Biochemist: How does an antibody grip a surface where lysines and arginines sit among exposed hydrophobic side chains, so that burying the greasy parts also strips water from the charges? That is the problem at this site on translation initiation factor 1A from Saccharolobus islandicus.

The target sequence is: MPKKDRAQEAPSRDVPKPEEGQTICVVKKMLGGDHLVVLCMDGKERLARIPGKIRKKMWMREGDVVLVGIWDFQPNRCDILYKYGNDEIKRLVNENIISREVIDQLRG

The starting antibody Fv is: VH: QVQLVQSGAEVKKPGASVKVSCKASGYTFTSDKTEWVRQAPRQGLEWMGEIDPKLGFTRLNQKFKDRVTMTRDTSTSTVYMELSSLRSEDTAVYYCARDAYDEDKEYWGQGTLVTVSS VL: DIVMTQTPLSLSVTPGQPASISCRSSQSLLDFFGNTLLYWYLHKPGQPPQLLIYEASNRASGVPDRFSGSGSGTDFTLKISRVEAEDVGVYYCMQDLGYPSTFGGGTKVEIK

The two are predicted to dock like this:
């Protein structure tokens, strides 16, 4: 007997996706302090900041895939909102948020 | 001993500008960001922005972006906040603060009262 | 903007008794390092604000151990295990994950 259950709730981790004013970028260069250069999927290079106060030393490297919030009125500036792991990048690609080809191009 | 000393109180007319200084001593000025917070009478705290003294980059609250400028002078270990086109609602105590991330602590200036009245 | 909502607006506390202040954010304050960018401040009359708690649960240097912070995601609590006369003032939560940084509306703590 066919039965329609409610939507299957497979264990899933919510991967943050770009909302209005957000985009996905790749880290290109560490500037020191809490600033870095990112190259974003819209092709724009931005100065990024790592948010927070009184922080322990943060580990970032070139090639990291990140979610950023673009600054109002200064769209060449952004805040790092999230750093994606490999499994999460696969999720973004599978959901057509960003293609593997674009990630590879941004990484250079 | 780390100390942040701000410039003295000011009385301004609407449309004028004010520049508040925040001088630091007792630590390496260029390793920590400085932020500005204000409090209008009978109001809560409001974040105005911050400046990275090493690189000089700023992050300014959009509410003020066209009216606020933050600069620094590394030779005197001083950060400045300038607010232009003053309005009566800009009457507030203005504070500077510095993160000391190696010390798990934040240092604050004594505050600067800016009164805007016609 | 990330909205920070504090409750209660005020507390009147008998000396030596505990106090508890709630803060709720309009979105998660978790960053990519797993730290929660939530901060607690005390603003005493005639003094600048003072950082009490950073990253939700860490006491700033020199802050007495009667202050503790807890919570994650969007719901946070500051507790004072035994309120003393020097604890009088307005307490604010603040977030530094989003742009701009924002404070809660404040909670006034008084001694009976």
């Amino acid at each position: 007997m066919p039965k329609k259950d409610r939507a299957q709730e497979a264990p899933s981790r919510d991967v943050p996706k770009p909302e209005e004013g957000q985009t996905i970028c790749v880290v290109k260069k560490m500037l020191g302090g809490d600033h870095l250069v990112v190259l974003c999927m819209d092709g724009k290079e931005r100065l990024a900041r790592i948010p927070g106060k009184i922080r322990k030393k943060m580990w970032m490297r070139e090639g990291d895939v990140v979610l950023v919030g673009i600054w109002d009125f200064q769209p060449n500036r952004c805040d790092i909102l999230y750093k994606y792991g490999n499994d999460e990048i696969k999720r973004l690609v599978n959901e057509n948020i960003i293609s593997r080809e674009v990630i590879d191009q941004l990484r250079g | 001993q780390v100390q942040l000393v701000q410039s003295g109180a000011e009385v301004k007319k609407p449309g004028a500008s004010v520049k508040v200084s925040c001088k630091a001593s007792g630590y390496t000025f260029t390793s920590d960001k400085t932020e500005w917070v204000r409090q209008a009478p009978r109001q809560g705290l409001e974040w105005m922005g911050e400046i990275d003294p090493k690189l000089g980059f700023t992050r300014l609250n959009q509410k003020f972006k066209d009216r606020v400028t933050m600069t620094r002078d590394t030779s005197t270990s001083t950060v400045y906040m300038e607010l232009s086109s003053l309005r009566s609602e800009d009457t507030a105590v203005y504070y500077c603060a510095r993160d000391a991330y190696d010390e798990d602590k934040e240092y604050w200036g004594q505050g600067t009262l800016v009164t805007v009245s016609s | 903007d990330i909205v920070m909502t504090q409750t209660p607006l005020s507390l009147s506390v008998t000396p030596g008794q505990p106090a508890s202040i709630s803060c709720r954010s309009s979105q998660s304050l978790l960053d990519f390092f797993g730290n929660t960018l939530l901060y607690w401040y005390l603003h005493k009359p005639g003094q600048p604000p003072q950082l009490l708690i950073y990253e939700a649960s860490n006491r700033a240097s020199g802050v007495p151990d009667r202050f503790s912070g807890s919570g994650s995601g969007t719901d946070f609590t500051l507790k004072i295990s035994r309120v003393e006369a020097e604890d009088v003032g307005v307490y604010y939560c603040m977030q530094d994950l989003g742009y701009p940084s924002t404070f809660g509306g404040g909670t006034k703590v008084e001694i009976k």

Structural biologist: All the structures and binding effects here are computed predictions, and none is a measurement. Binder residues are labelled VH or VL, and numbering runs sequentially along each chain, following no antibody scheme. Each trial is compared with the parent sequence, meaning the best design so far.

Biochemist: Is the VH p.Leu55Asp/p.Asp104Asn/p.Lys105Glu variant expected to bind the target worse?

Structural biologist: Yes, worse. VH Leu55 in CDR-H2 rests against target His35, while VH Asp104 and Lys105 only graze target Ile54. Putting a carboxylate at a packing position may be costly, but the variant has no reliable pose, and the three mutations cannot be separated.

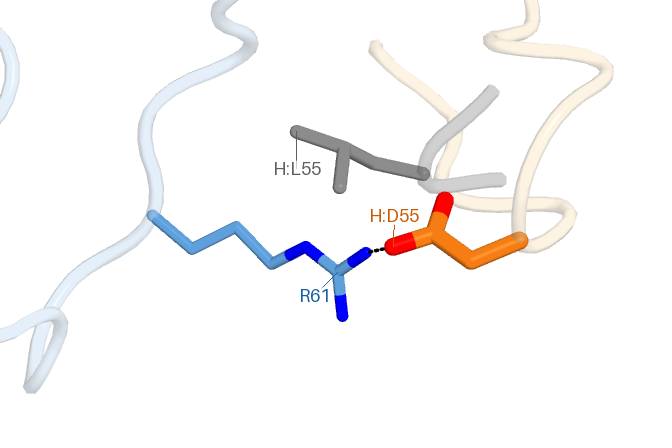
VH p.Leu55Asp with target Arg61, the old binder laid onto the new pose; the old side chain is gray, the new one orange and target residues blue. Throughout, dashed lines are the polar contacts of just the one model drawn; only those that persist from model to model count as bonds in the text.

Biochemist: Which better describes VH p.Glu35Asp/p.Leu55His in the predictions: a stronger binder than the parent sequence, or a weaker one?

Structural biologist: A weaker one. VH Glu35 forms a salt bridge with target Lys53, and aspartate, one methylene shorter, may struggle to reach it. The leucine against target His35 is replaced too, and with the new pose uncertain, either mutation could be responsible.

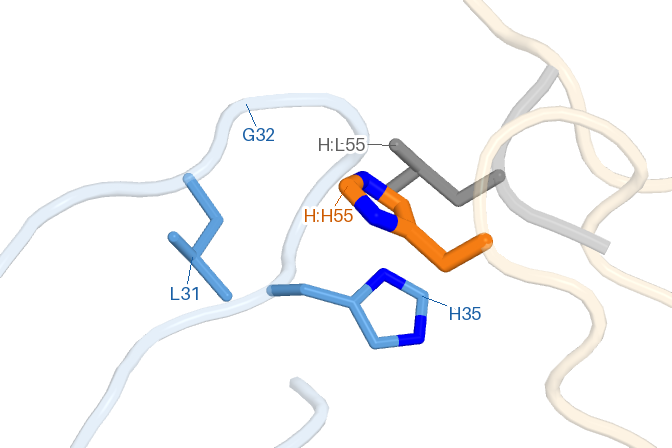
VH p.Leu55His with target Leu31, Gly32 and His35.

Biochemist: Is VH p.Ser31Gly/p.Leu55Asn/p.Tyr101Ser harmful or helpful?

Structural biologist: Harmful, the prediction says. VH Ser31 has no stable contact, but VH Leu55 and Tyr101 lie against target His35 and Ile54, respectively. Asparagine and serine offer less nonpolar surface, a plausible cost, although their contacts cannot be placed with confidence.

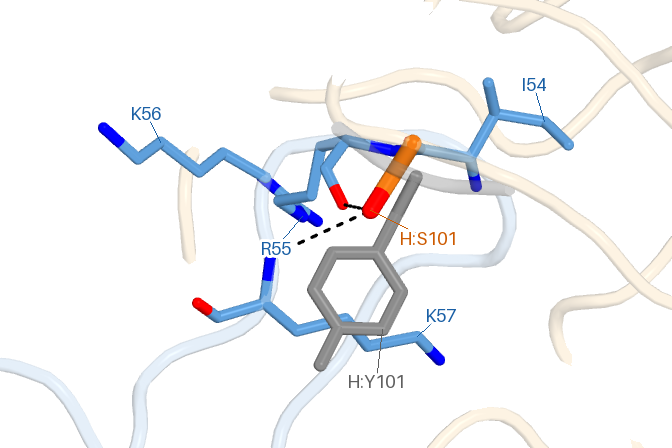
VH p.Tyr101Ser with target Ile54 through Lys57, the old binder laid onto the new pose.

Biochemist: Does VL p.Asp31Glu/p.Glu55Asp/p.Asp96Gln leave the predicted affinity intact?

Structural biologist: No, it drops. VL Asp31 pairs with target Arg55, VL Glu55 skims the same loop, and VL Asp96 hydrogen-bonds to the backbone of target Gly52. No dependable pose emerges. Such polar contacts need precise distances, so even a mutation that keeps the charge might disturb them.

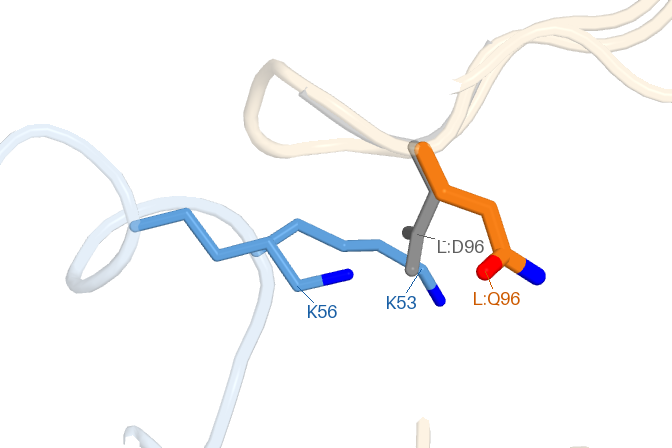
VL p.Asp96Gln with target Lys53 and Lys56, the old binder laid onto the new pose.

Biochemist: Is VH p.Glu50Trp/p.Asp99Gln with VL p.Tyr39Trp predicted to bind worse?

Structural biologist: Yes, worse. VH Glu50 forms a salt bridge with target Arg49. VH Asp99 and VL Tyr39 flank target Lys53, the tyrosine also bonding to its backbone. Removing two acids and adding two bulky rings probably suits this basic patch poorly, though the resulting arrangement is unclear.

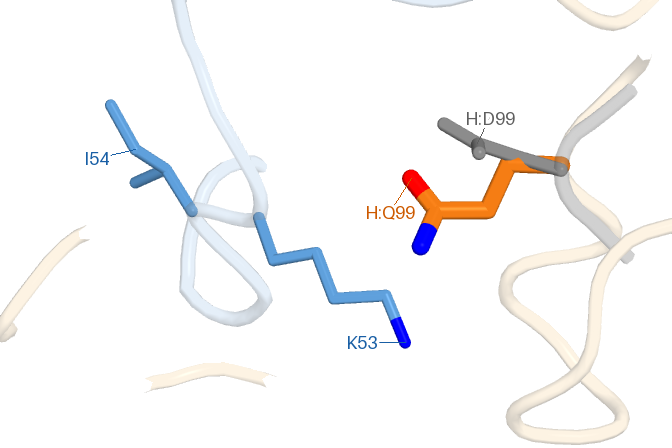
VH p.Asp99Gln with target Lys53 and Ile54.

Biochemist: Does VL p.Phe33Gln come out as a stronger binder or a weaker one?

Structural biologist: A stronger predicted binder, and it becomes the parent sequence. In CDR-L1, phenylalanine covers target Met58, Trp59 and Met60, whereas glutamine meets only Met58. Elsewhere, VH Lys33 gains a salt bridge with target Asp34, and VH Leu55 and Phe57 reach target Leu31, while VH Asp99 leaves target Lys53. The benefit may come from the whole interface settling differently.

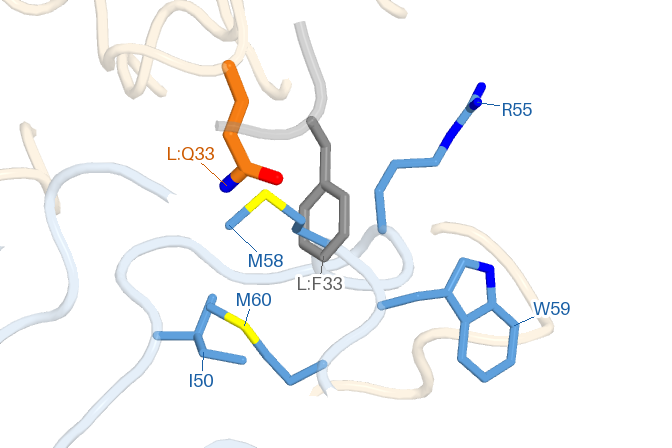
VL p.Phe33Gln with target Ile50, Arg55, Met58, Trp59 and Met60.

Biochemist: Is VH p.Ala100Pro/p.Tyr101Pro with VL p.Gln33Phe harmful or helpful?

Structural biologist: Very harmful, as modelled. VH Ala100 has no stable contact, VH Tyr101 now lies against target Lys56, and VL Gln33 against target Met58. Proline restricts the backbone and lacks an amide hydrogen, so two together could distort CDR-H3, but there is no trustworthy pose to confirm it.

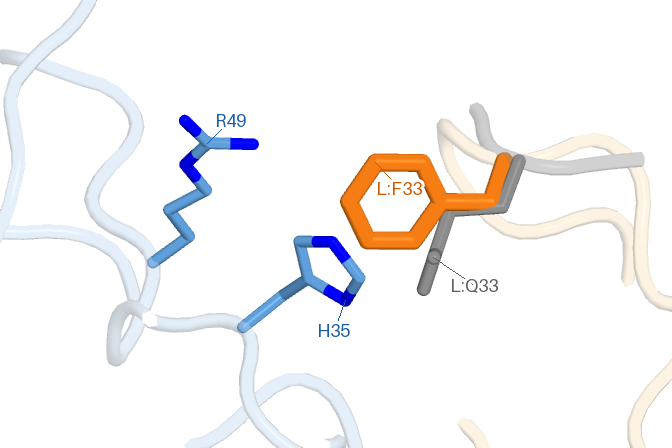
VL p.Gln33Phe with target His35 and Arg49, the old binder laid onto the new pose.

Biochemist: Does VL p.Phe32Val/p.Leu97Val leave the computed affinity intact?

Structural biologist: Yes, essentially intact. Valine at VL 32 keeps target Leu81 and Tyr82, exchanging target Pro16 and Leu67 for Met58 and Ile80. A smaller hydrophobic group seems sufficient on this patch. VL 97 stays at the margin with either side chain. The parent sequence stands, as it does after any tie.

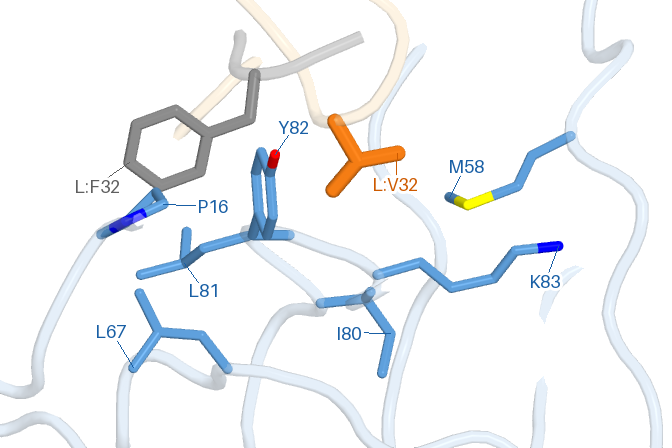
VL p.Phe32Val with target Pro16, Met58, Leu67 and Ile80 through Lys83.

Biochemist: Is VL p.Gln33Ile/p.Leu97Arg expected to bind worse?

Structural biologist: No, about equally. VL Ile33 keeps the contact with target Met58, and VL Arg97 reaches target Leu81, hydrogen-bonding to its backbone. However, VL Phe32 loses that same leucine, and VL Tyr99 loses a hydrogen bond to target Gln74. Gains and losses may cancel.

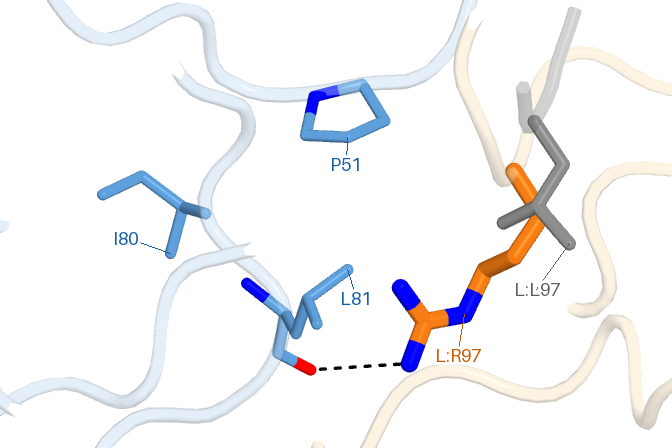
VL p.Leu97Arg with target Pro51, Ile80 and Leu81.

Biochemist: Which describes VH p.Asp99Glu/p.Asp104Arg with VL p.Tyr99Asn: a stronger binder or a weaker one?

Structural biologist: A far stronger one by prediction, and all three mutations are carried forward. VH 99 moves from target Ile54 to Lys53, also approaching the like charge of target Asp34. VH 104 remains peripheral. VL 99 gives up its hydrogen bond to target Gln74 and most of its contact with target Trp71. These contacts do not explain so large a gain.

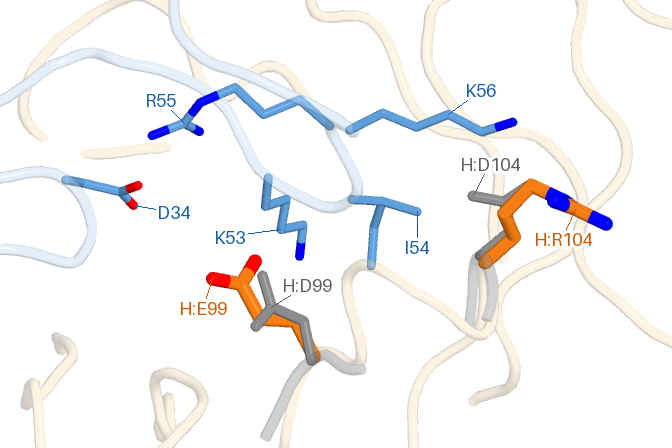
VH p.Asp99Glu/p.Asp104Arg with target Asp34 and Lys53 through Lys56.

Biochemist: Is the reversal VH p.Glu99Asp harmful or helpful?

Structural biologist: Neither, according to the prediction. Aspartate again nestles against target Ile54 and bonds to its backbone, instead of leaning on target Lys53. Either acid serves, so the preceding gain probably owes more to VH Arg104, VL Asn99 or both. The parent sequence keeps glutamate.

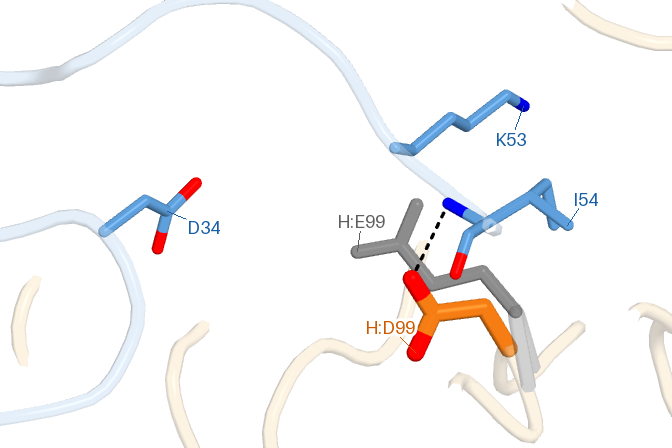
VH p.Glu99Asp with target Asp34, Lys53 and Ile54.

Biochemist: Does VH p.Arg59Ile with VL p.Tyr54Val/p.Glu55Ile preserve the modelled affinity?

Structural biologist: Yes, it holds. VH Ile59 retains target Trp71 without placing a positive charge beside target Arg49. VL Val54 still meets target Ile54, and VL Ile55 lies along target Arg55. Any relief of repulsion may be offset by losses elsewhere, including the salt bridge from VH Lys33 to target Asp34.

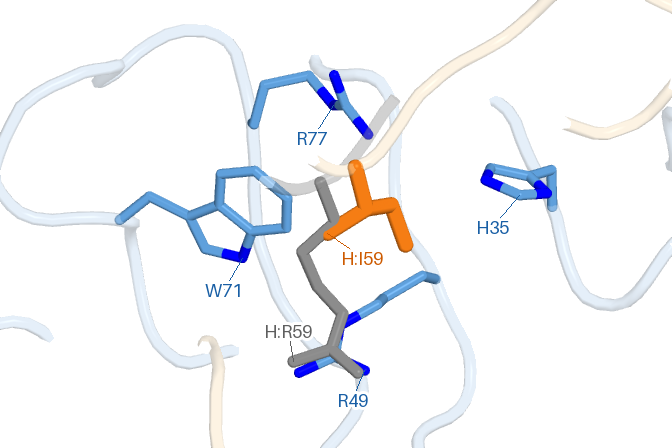
VH p.Arg59Ile with target His35, Arg49, Trp71 and Arg77.

Biochemist: Is VH p.Ala100Ser with VL p.Gln33Phe predicted to bind worse?

Structural biologist: Yes, worse. VH 100 loses its faint contact with target Ile54, while VL 33 goes from brushing the surface to covering target Lys57 through Met60. VH Lys33 and Arg104 also approach target Lys56 and Arg55, respectively, so repulsion may outweigh the added packing.

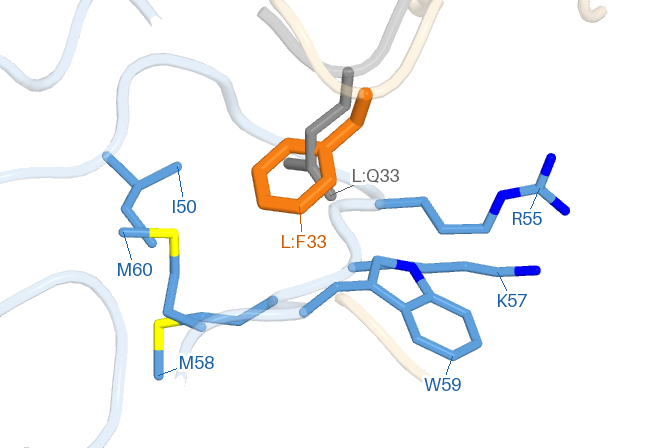
VL p.Gln33Phe with target Ile50, Arg55 and Lys57 through Met60.

Biochemist: And is VL p.Gln33Phe alone a stronger binder than the parent sequence, or a weaker one?

Structural biologist: Neither; it is predicted to bind equivalently. The ring now covers target Met58 and Ile80 through Lys83, partly at the expense of VL Phe32. That points to VH p.Ala100Ser, alone or in combination, for the previous loss. It also suggests that glutamine's earlier advantage depends on the surrounding sequence.

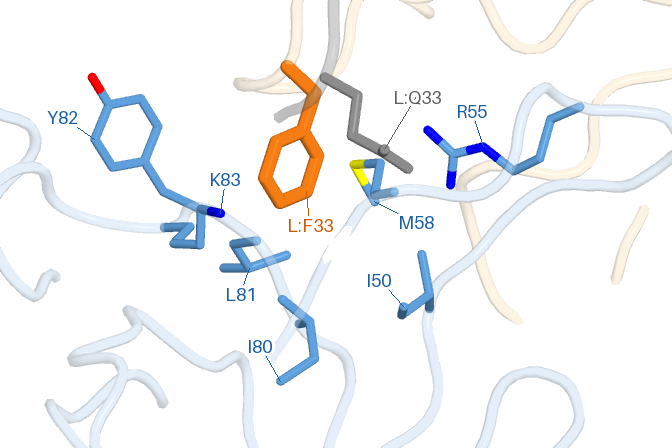
VL p.Gln33Phe with target Met58 and Ile80 through Lys83.

Biochemist: Is VH p.Ala100Ile with VL p.Asp96Trp/p.Asn99Trp harmful or helpful?

Structural biologist: Severely harmful, the prediction suggests. VL Asp96 sits against target Gly52 and bonds to its backbone, while VH Ala100 and VL Asn99 make only glancing contacts. Glycine permits a close approach that bulky replacements could obstruct. Without a credible pose, no single mutation takes the blame.

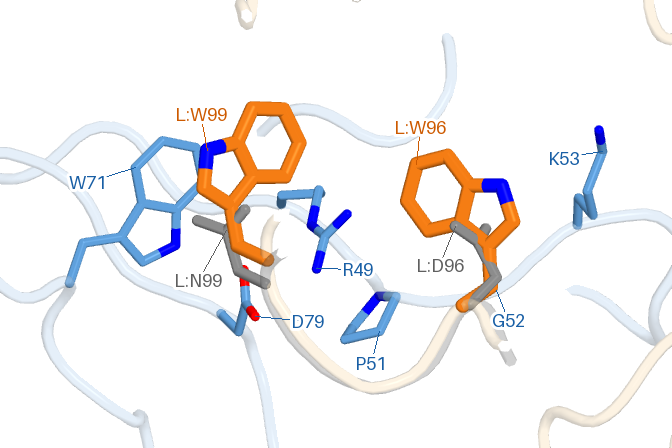
VL p.Asp96Trp/p.Asn99Trp with target Arg49, Pro51, Gly52, Lys53, Trp71 and Asp79.

Biochemist: Does VL p.Leu97Tyr leave the expected affinity intact?

Structural biologist: Yes, intact. Tyrosine, like leucine, only skirts target Arg49, Pro51 and Asp79. Contacts shift elsewhere, including a new salt bridge from VH Glu99 to target Lys57, with no net benefit. Since valine and arginine also appear at VL 97 in neutral variants, the position looks permissive.

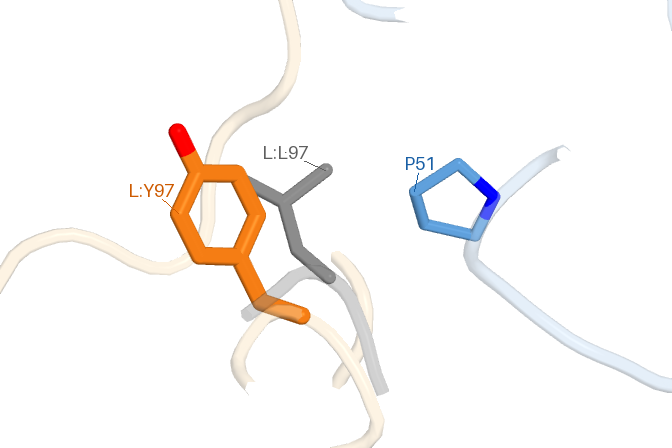
VL p.Leu97Tyr with target Pro51.

Biochemist: Is VH p.Tyr101Gly with VL p.Gln33Phe/p.Asn99Glu going to bind worse in the model?

Structural biologist: Yes, worse. VH 101 trades a hydrogen bond to target Asp34 for a backbone bond with target Ile54. VL Phe33 settles on target Ile50, Met60 and Ile80, and VL Glu99 hardly reaches target Trp71. VH Leu55 and Phe57 both lose target Leu31. That loss, a more flexible CDR-H3 or the removal of VL Asn99 could each contribute.

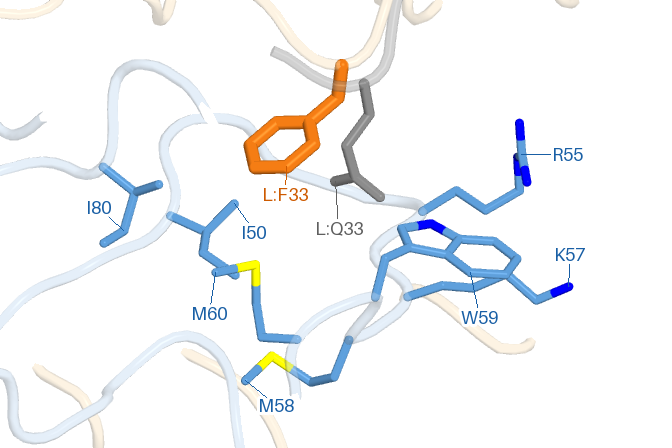
VL p.Gln33Phe with target Ile50, Lys57 through Met60, and Ile80.

Biochemist: Which better describes VH p.Phe57Tyr/p.Tyr101Thr: a stronger binder or a weaker one?

Structural biologist: A slightly stronger predicted binder, so both mutations enter the parent sequence. VH Tyr57 keeps phenylalanine's contacts with target Leu31, His35 and Leu47. VH 101 loses its hydrogen bond to target Asp34 and fits against target Ile54 and Arg55. Threonine's compact, branched shape may suit that loop, but neither mutation is tested alone.

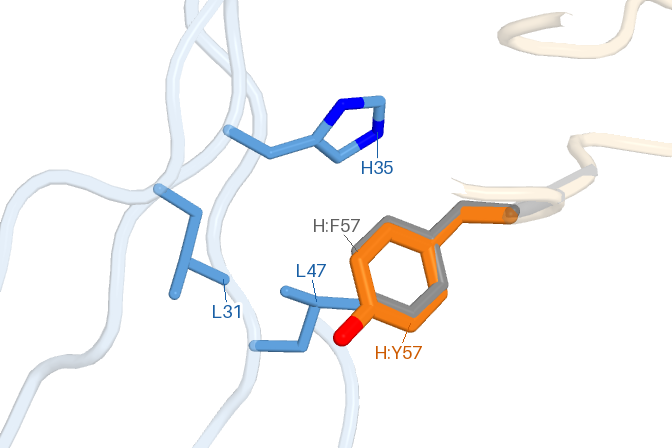
VH p.Phe57Tyr with target Leu31, His35 and Leu47.

Biochemist: Is VH p.Lys105Glu harmful or helpful?

Structural biologist: Neither, as computed, and lysine stays. Both side chains merely graze target Ile54, so the charge is probably too peripheral to matter. This hints that the loss in the first trial comes from the accompanying mutations, although the background differs.

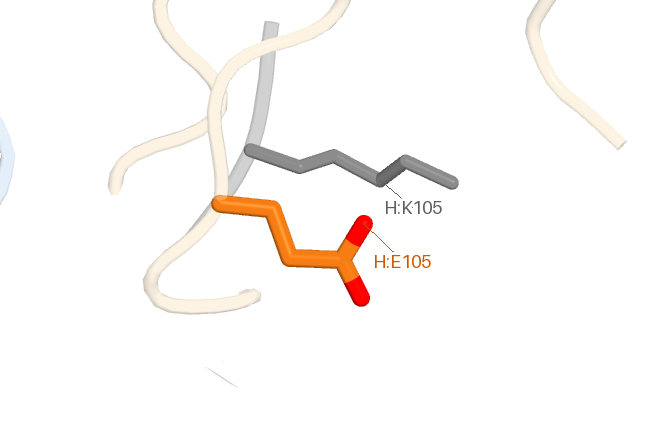
VH p.Lys105Glu, with no target residue close enough to be drawn.

Biochemist: Which design ranks best overall?

Structural biologist: The one carrying VH p.Phe57Tyr/p.Asp99Glu/p.Tyr101Thr/p.Asp104Arg and VL p.Phe33Gln/p.Tyr99Asn. It is predicted to bind far better than the start, and its interface is modelled with confidence.

Its sequence is: VH: QVQLVQSGAEVKKPGASVKVSCKASGYTFTSDKTEWVRQAPRQGLEWMGEIDPKLGYTRLNQKFKDRVTMTRDTSTSTVYMELSSLRSEDTAVYYCAREATDERKEYWGQGTLVTVSS VL: DIVMTQTPLSLSVTPGQPASISCRSSQSLLDFQGNTLLYWYLHKPGQPPQLLIYEASNRASGVPDRFSGSGSGTDFTLKISRVEAEDVGVYYCMQDLGNPSTFGGGTKVEIK

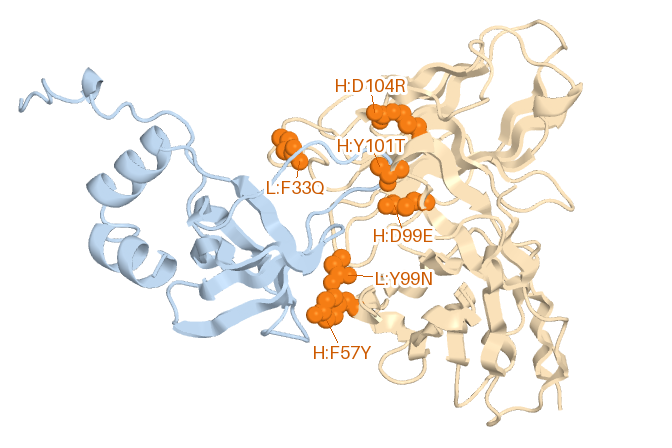
The whole final complex, with the target pale blue, the binder pale orange and side chains that differ from the start as orange spheres.

Biochemist: So what does this target want from a binder?

Structural biologist: The predictions favor an acidic, hydrogen-bonding pocket around target Lys53, with salt bridges from VH Glu35 and Glu106 and hydrogen bonds from VL Tyr39 and Tyr41. Beside it, VL Asp96 and VH Lys33 hold the backbone of target Gly52, and either acid serves at VH 99. VH Lys33 also pairs with target Asp34, and VL Glu55 with target Arg55.

Around that polar centre they favor nonpolar packing: VH Leu55 and an aromatic ring at VH 57 for the target's Leu31, His35 and Leu47 patch, VL Leu51 and a hydrophobic side chain at VL 54 for target Ile54, and phenylalanine or valine at VL 32 for the target's Ile80 to Tyr82 stretch. VH Arg104 and VL Asn99 are worth keeping together, though their contacts do not reveal why. VL 97 and VH 105 appear tolerant, and the preference at VL 33 depends on context.

They disfavor variants that shorten or remove the central acids, make VH 55 polar, replace VH Ala100, put proline or glycine at VH 101, or crowd target Gly52 and Lys53 with tryptophan. Those warnings all come from combined mutations, so each marks a risk whose individual cost is unknown.